# Antibody Fv designs against a PadR domain protein

The target was a bacterial transcription regulator, a PadR N-terminal domain-containing protein.

Target sequence: MSEPTRGLLPGTVDLVILQTLTQGPLHGFGVSRSIQARSEGALELQDAALYQALHRMERAGWIEAEWGVSDKGRRAKFYHLTAEGHRQLEQEVGFWRRYAEAVFKVLEPVASEG

Starting Fv, numbered sequentially along each chain: VH: QVQLQESGPGLVKPSETLSLTCTVSGFSVSDYARHWVRQAPGKGLEWLGVIYKSGDIDYNTPFTSRLTISVDTSKNQFSLKLSSVTAADTAVYYCARTSVNRFDHWGQGTLVTVSS VL: EIVLTQSPDFQSVTPKEKVTITCRASQSIGTALHWYQQKPDQSPKLLIKHATTLVSGIPSRFSGSGSGTDFTLTINSLEAEDAATYYCQQYTKPPNTFGQGTKLEIK

Predicted complex (target, then binder):
């Protein structure tokens, strides 16, 4: 059962972009497509939010960019995850796993209904 | 032009500390991730550790107890100390930098021999 | 840690032959792989970036292919100066690791 497409929570934008880049460099459209495909259409990142995040992460040193040629033969700016960006990703994933576990424990049915 | 140059003693006694310095020119050490990589005679490349642009440091797991990497930004240098060396630590030691995850510049390498 | 396994470890080759070297990653790394050439007494030199992209200044007889876990470096018409040791390197996550190397020698 598919869910409606949703925007990303503000605190998760960097996380999903960094995770997407672990498999190799992508241009901006490629990042957006990958997020949508891997979430099976449940998540969508608007272009403005995408490019603002890419710019911020480039300044932080988590990604680097270089010009290359896209699948369509056009010049495109390709973003590459740095080793420092990978460290940031591991920290963010760790936080979200612990957070999600905590939330689901609260959502579990109470064993005693007394 | 970008250059990296290793320096330090070529002979180190067993159980002592191997100490090397990489002096760079053509870029600031704080602008790139900087690495130490070694190569035992006749063997492959072994990554030792990195100093990120942030100043944070990661070590390859087998070396975490013996390896210290440091930086001196004012001298545009970064250094390696490997304690408690044995003959297995005999290698050519390279300093290198990465840009866009590629080792794009390497020092010429320096042979360090661990022998009595 | 991601282990890169190259094959073969060593190959004796004849000029003008097509030579193929493989690199297998222990888990998927997408296209996050580079190829280097190292000649005796020299530091490594970058040949192929991002699995498939030829670096400027490298002869067109070199090419790279693959994604995920299986990667190939090809030399379409070997020249004598191509005798060297070749390494793959992954960069999807620390530690940055190299394959064990493939040494090519001229017969």
């Amino acid at each position: 059962m598919s869910e409606p497409t949703r925007g990303l929570l503000p605190g998760t934008v960097d996380l999903v972009i960094l995770q997407t880049l672990t498999q190799g460099p992508l241009h901006g459209f490629g990042v957006s497509r990958s997020i949508q495909a891997r979430s099976e259409g449940a998540l969508e990142l608007q272009d403005a939010a995408l490019y603002q995040a890419l710019h911020r992460m480039e300044r932080a040193g988590w990604i680097e960019a270089e010009w290359g040629v896209s699948d369509k033969g056009r010049r495109a700016k390709f973003y590459h995850l740095t080793a420092e960006g990978h460290r940031q990703l591991e920290q963010e994933v760790g936080f979200w796993r612990r957070y999600a576990e905590a939330v689901f424990k609260v959502l579990e049915p109470v064993a005693s209904e007394g | 032009q970008v250059q990296l140059q290793e320096s330090g003693p070529g002979l180190v006694k067993p159980s002592e500390t191997l100490s090397l310095t990489c002096t760079v020119s053509g870029f600031s050490v704080s602008d790139y991730a900087r690495h130490w990589v070694r190569q035992a005679p006749g063997k492959g490349l072994e990554w030792l550790g990195v100093i990120y642009k942030s100043g944070d440091i990661d070590y390859n797991t087998p070396f975490t107890s013996r390896l210290t990497i440091s930086v001196d930004t004012s001298k545009n240098q970064f250094s390696l100390k490997l304690s408690s060396v044995t003959a297995a630590d005999t290698a050519v030691y390279y300093c290198a930098r990465t840009s866009v995850n590629r080792f794009d510049h390497w020092g010429q390498g320096t042979l360090v021999t661990v022998s009595s | 840690e991601i282990v890169l396994t190259q094959s073969p470890d060593f190959q004796s080759v004849t000029p003008k032959e097509k030579v193929t070297i493989t690199c297998r990653a222990s888990q998927s790394i997408g296209t996050a792989l580079h190829w280097y050439q190292q000649k005796p007494d020299q530091s490594p030199k970058l040949l192929i970036k991002h699995a498939t992209t030829l670096v400027s200044g490298i002869p067109s007889r070199f090419s790279g292919s693959g994604s995920g876990t299986d990667f190939t470096l090809t030399i379409n018409s070997l020249e004598a100066e191509d005798a060297a040791t070749y390494y793959c390197q992954q960069y999807t996550k620390p530690p940055n690791t190299f394959g064990q190397g493939t040494k090519l020698e001229i017969k």

All structures and outcomes here came from a structure prediction model, and none was measured in a lab.

## Design 1: VH N101I and VL A32K

VH Asn101 hydrogen-bonded to the backbone of target Leu81, while VL Ala32 grazed target Gln23 and Gly24. Changing them to isoleucine and lysine caused a large predicted loss, so the starting Fv remained the incumbent. No reliable pose emerged. Isoleucine's side chain cannot hydrogen-bond, but the bulky lysine may also have contributed.

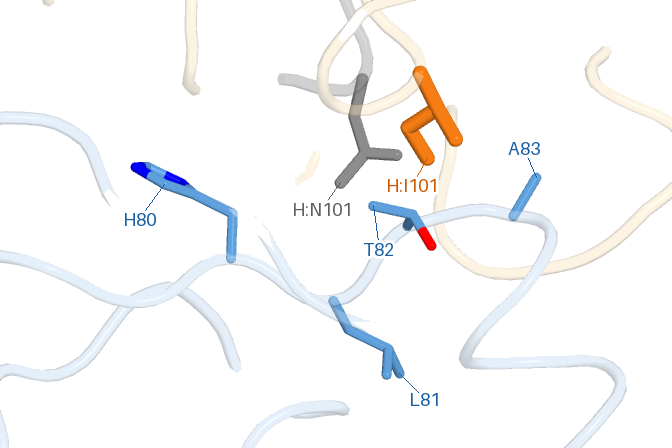
VH N101I, with the old side chain gray, the new one orange, and target His80, Leu81, Thr82 and Ala83 blue. Throughout, dashed lines are the polar contacts of just the one model drawn; the discussion ignores those that don't recur across predictions.

## Design 2: VL T31Q

VL Thr31 shared a backbone-to-backbone hydrogen bond with target Gln23. Glutamine left predicted affinity about level and was not kept. It only brushed Gln23, and VL His50 lost its hydrogen bond to target Glu66. The contacts did not explain why these losses cost so little.

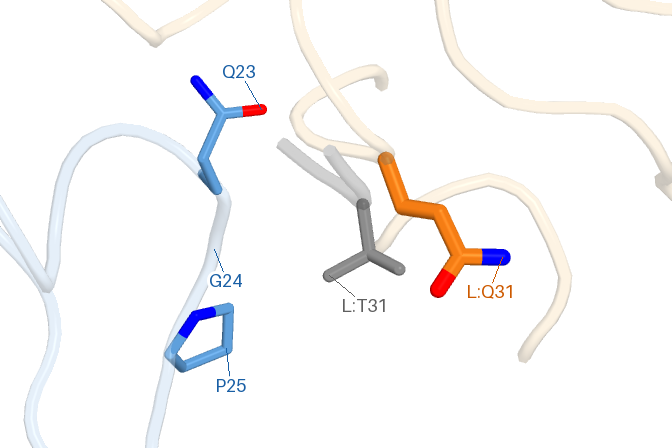
VL T31Q beside target Gln23, Gly24 and Pro25.

## Design 3: VL T31I

The same threonine, with its backbone bond to target Gln23, became isoleucine. This design underperformed the incumbent in silico and could not be placed with confidence. Since glutamine had been tolerated, the position may have preferred a polar side chain.

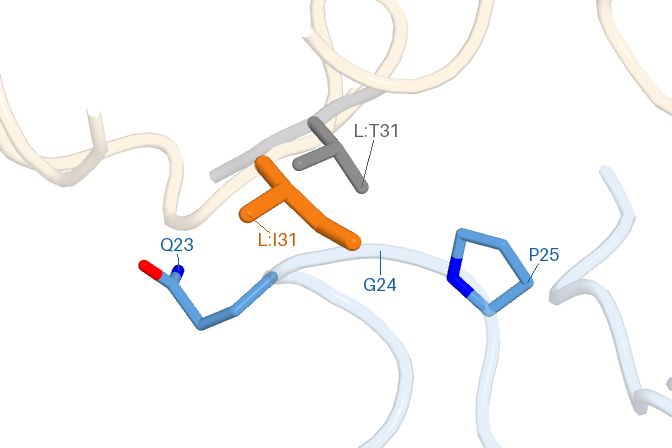
VL T31I beside target Gln23, Gly24 and Pro25.

## Design 4: VH D56W and VH N101D

VH Asp56 lay against target Arg87 in a salt bridge, and VH Asn101 bonded to the backbone of target Leu81. Predicted affinity decreased sharply with these edits, and the pose was uncertain. Tryptophan removed a complementary charge, while aspartate lacked asparagine's hydrogen-bond donor, so either could have been responsible.

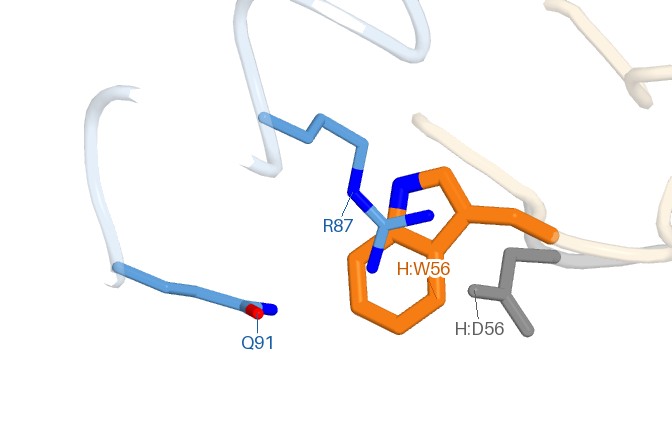
VH D56W, laid onto the incumbent's pose, with target Arg87 and Gln91.

## Design 5: VH S99H

VH Ser99, in CDR-H3, scarcely reached target Glu64. Histidine brought a predicted gain, and this design became the incumbent. Both VH His99 and its neighbor Val100 now packed against Glu64, suggesting that the ring filled space serine had left open.

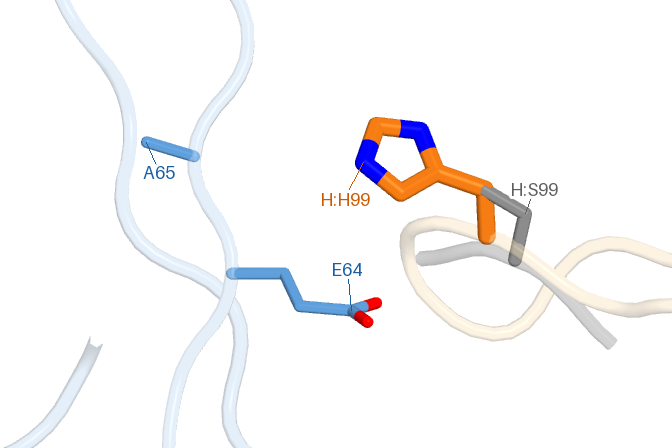
VH S99H with target Glu64 and Ala65.

## Design 6: VL A32S

VL Ala32 made glancing contact with target Gln23. With serine, the Fv was more likely to bind, by the model, and the edit was carried forward. Serine only skimmed target Pro25, but VL Tyr91 gained packing against target Ala83, so the benefit may have been indirect.

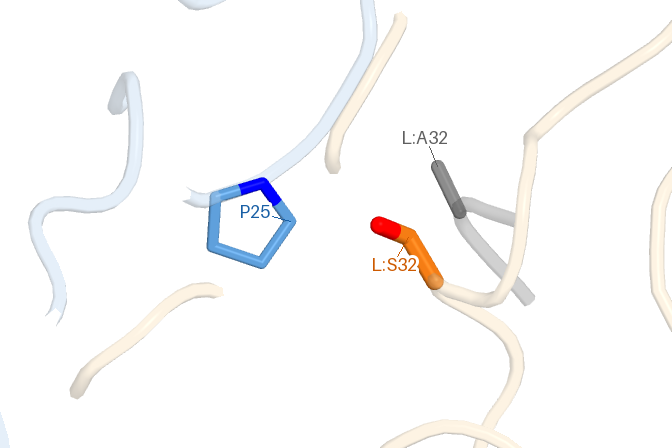
VL A32S next to target Pro25.

## Design 7: VH H99N

VH His99 rested against target Glu64. Asparagine decreased predicted affinity, so histidine stayed. Like the original serine, the smaller side chain hardly reached Glu64, supporting the idea that histidine's size mattered more than polarity alone.

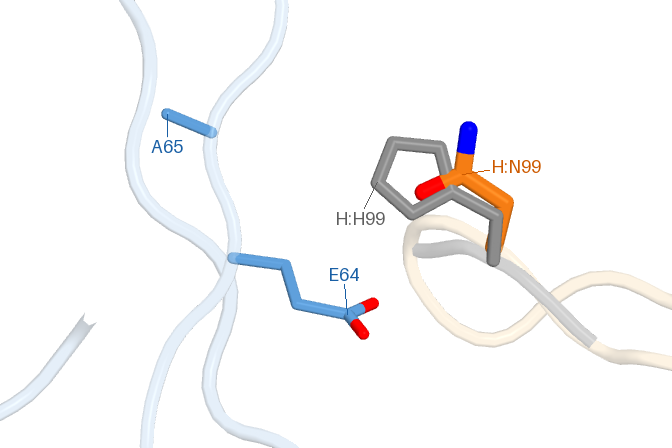
VH H99N with target Glu64 and Ala65.

## Design 8: VH Y52V and VH D58K

In CDR-H2, VH Tyr52 packed against target Ala83, Glu84 and Arg87, and VH Asp58 formed a salt bridge with that arginine. The paired edits badly underperformed in silico. Valine made no lasting contact, and lysine only grazed Arg87. VL Lys49 also lost its salt bridge to target Glu66, and VL Tyr91 its packing against target Ala83. Lost aromatic surface and charge repulsion were both plausible causes.

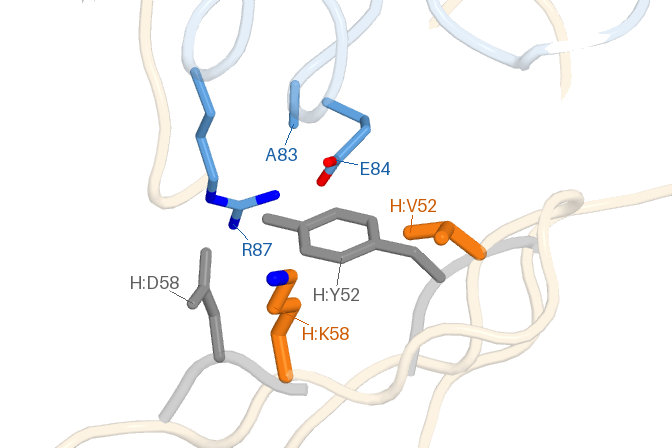
VH Y52V and D58K with target Ala83, Glu84 and Arg87.

## Design 9: VH N101R and VL K49F

VH Asn101 bonded to the backbone of target Leu81, and the framework residue VL Lys49 paired with target Glu66. With arginine and phenylalanine, the Fv was far less likely to bind, by the model. No dependable pose was found. Arginine may have crowded the target backbone, or the loss of lysine's charge may have mattered.

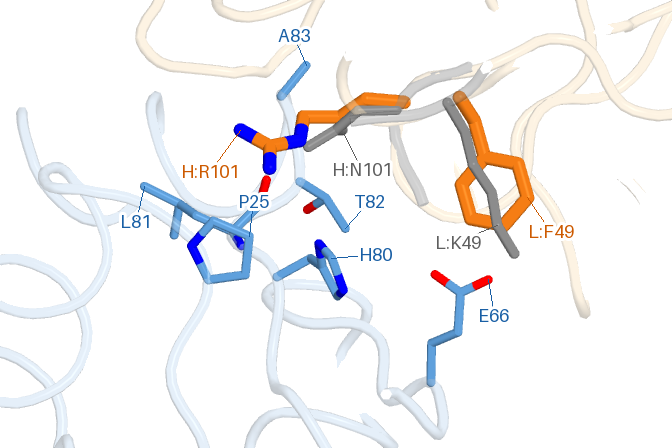
VH N101R and VL K49F with target residues including Pro25, Glu66, His80 and Leu81.

## Design 10: VH S54R

VH Ser54 hydrogen-bonded to target Glu84. Arginine gave a predicted loss and was dropped. It settled against target Ala60 without pairing with Glu84, probably because it was too long to take serine's place.

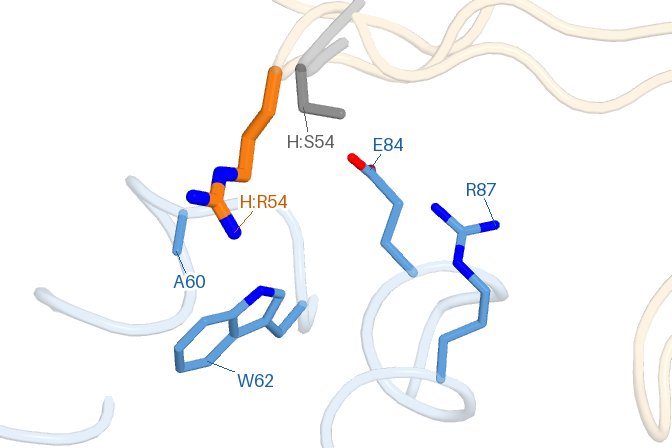
VH S54R among target Ala60, Trp62, Glu84 and Arg87.

## Design 11: VL P94T and VL N96A

In CDR-L3, VL Pro94 packed against target Ala83 and His86, whereas VL Asn96 had no consistent target contact. The design outperformed the incumbent in silico and replaced it. Threonine just brushed Ala83, and alanine made no stable contact. VH Lys53 gained packing against target Gly61, but VH Tyr52 no longer packed against Ala83, and VL Thr92 lost its backbone hydrogen bond to His86. These contacts did not account for the gain, and neither edit could be credited alone.

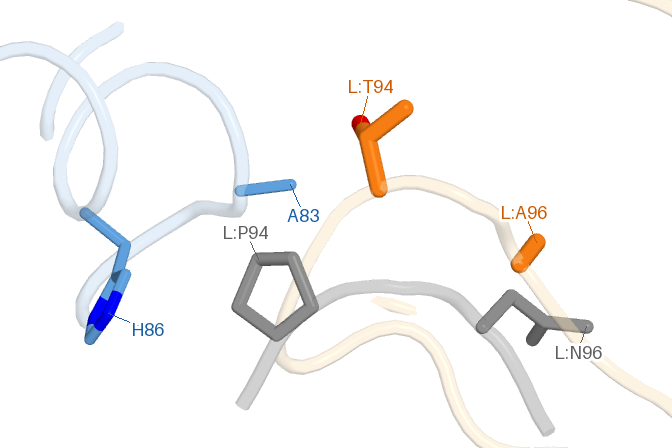
VL P94T and N96A with target Ala83 and His86.

## Design 12: VH D58L

VH Asp58 formed a salt bridge with target Arg87. Predicted affinity decreased with leucine, and the incumbent stood. Leucine lay against the arginine, but nonpolar packing apparently could not replace the charge pair.

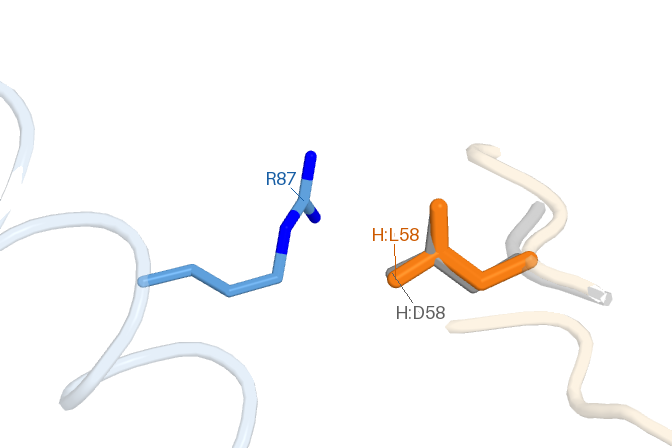
VH D58L beside target Arg87.

## Design 13: VH V100Y

VH Val100 packed against target His80 and made a backbone hydrogen bond to target Glu64. A large predicted loss followed the change to tyrosine. The model found no convincing pose, perhaps because the ring was too big for the space.

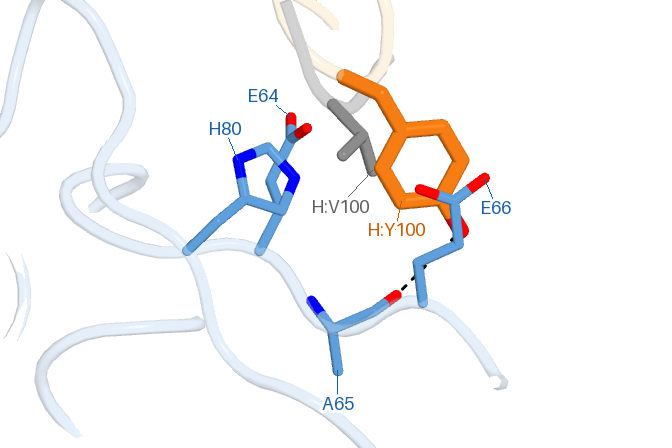
VH V100Y with target Glu64, Ala65, Glu66 and His80.

## Design 14: VH V100A

The same valine, contacting target Glu64 and His80, was shortened to alanine. The design roughly matched the incumbent in silico, and valine was retained. Alanine preserved both contacts, while VH His99 gained a hydrogen bond to the backbone of target Ala65. The position seemed to need a compact residue more than valine specifically.

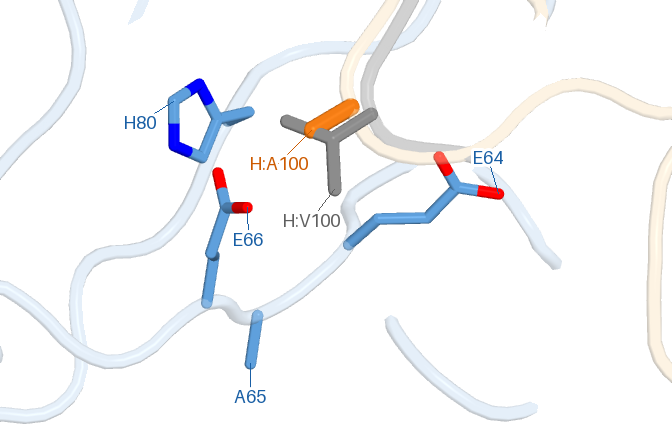
VH V100A with target Glu64, Ala65, Glu66 and His80.

## Design 15: VH D56E

VH Asp56 paired with target Arg87 while sitting near the like charge of target Glu84. Predicted affinity was essentially unchanged with glutamate, which was not adopted. Both the salt bridge and the nearby like charge persisted, so the extra length probably altered little.

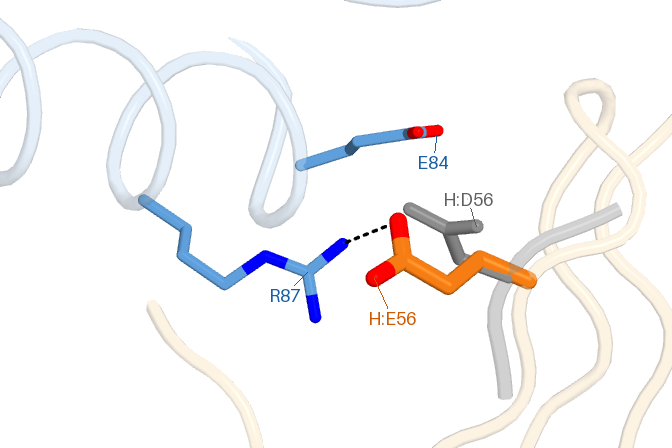
VH D56E with target Glu84 and Arg87.

## Final design: VH S99H with VL A32S, P94T and N96A

Design 11 was the best overall, a large predicted gain over the start, although its interface was modelled with only moderate confidence.

Final Fv: VH: QVQLQESGPGLVKPSETLSLTCTVSGFSVSDYARHWVRQAPGKGLEWLGVIYKSGDIDYNTPFTSRLTISVDTSKNQFSLKLSSVTAADTAVYYCARTHVNRFDHWGQGTLVTVSS VL: EIVLTQSPDFQSVTPKEKVTITCRASQSIGTSLHWYQQKPDQSPKLLIKHATTLVSGIPSRFSGSGSGTDFTLTINSLEAEDAATYYCQQYTKTPATFGQGTKLEIK

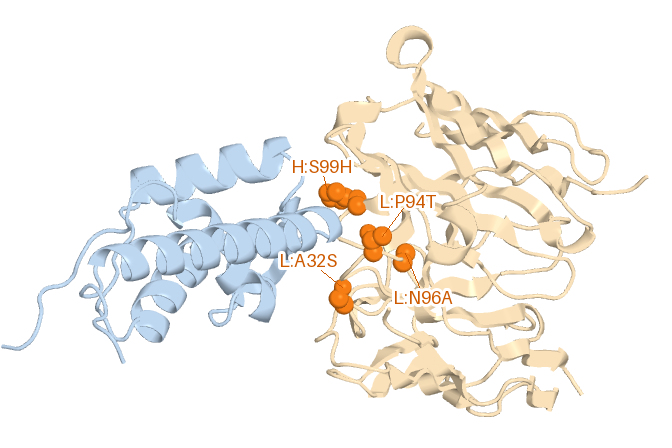
The final complex, with the target pale blue, the Fv pale orange and side chains that differ from the start as orange spheres.

## What the predictions favored

At the target helix bearing Glu84 and Arg87, the predictions favored an aromatic VH Tyr52, a short hydrogen-bonding VH Ser54, and acidic residues at VH 56 and 58. Either acid served at 56, and the case for Tyr52 rested on its contacts and one paired edit.

Along the target strands, they favored VH His99 against Glu64 and a small residue at VH 100 against His80. VH Asn101 bonded to the backbone of target Leu81, and every design replacing it showed a large predicted loss, though each carried a second edit. VH Arg102, VL Lys49 and VL His50 supplied positive charges and a hydrogen bond around target Glu66.

Elsewhere in VL, the model preferred a polar residue at 31, serine at 32, and Thr94 together with Ala96, while Tyr91 and Lys93 packed against target Ala83 and His86, respectively. It argued against bulky side chains at VH 54 or 100, smaller ones at VH 99, isoleucine at VL 31, and removing the negative charge at VH 58.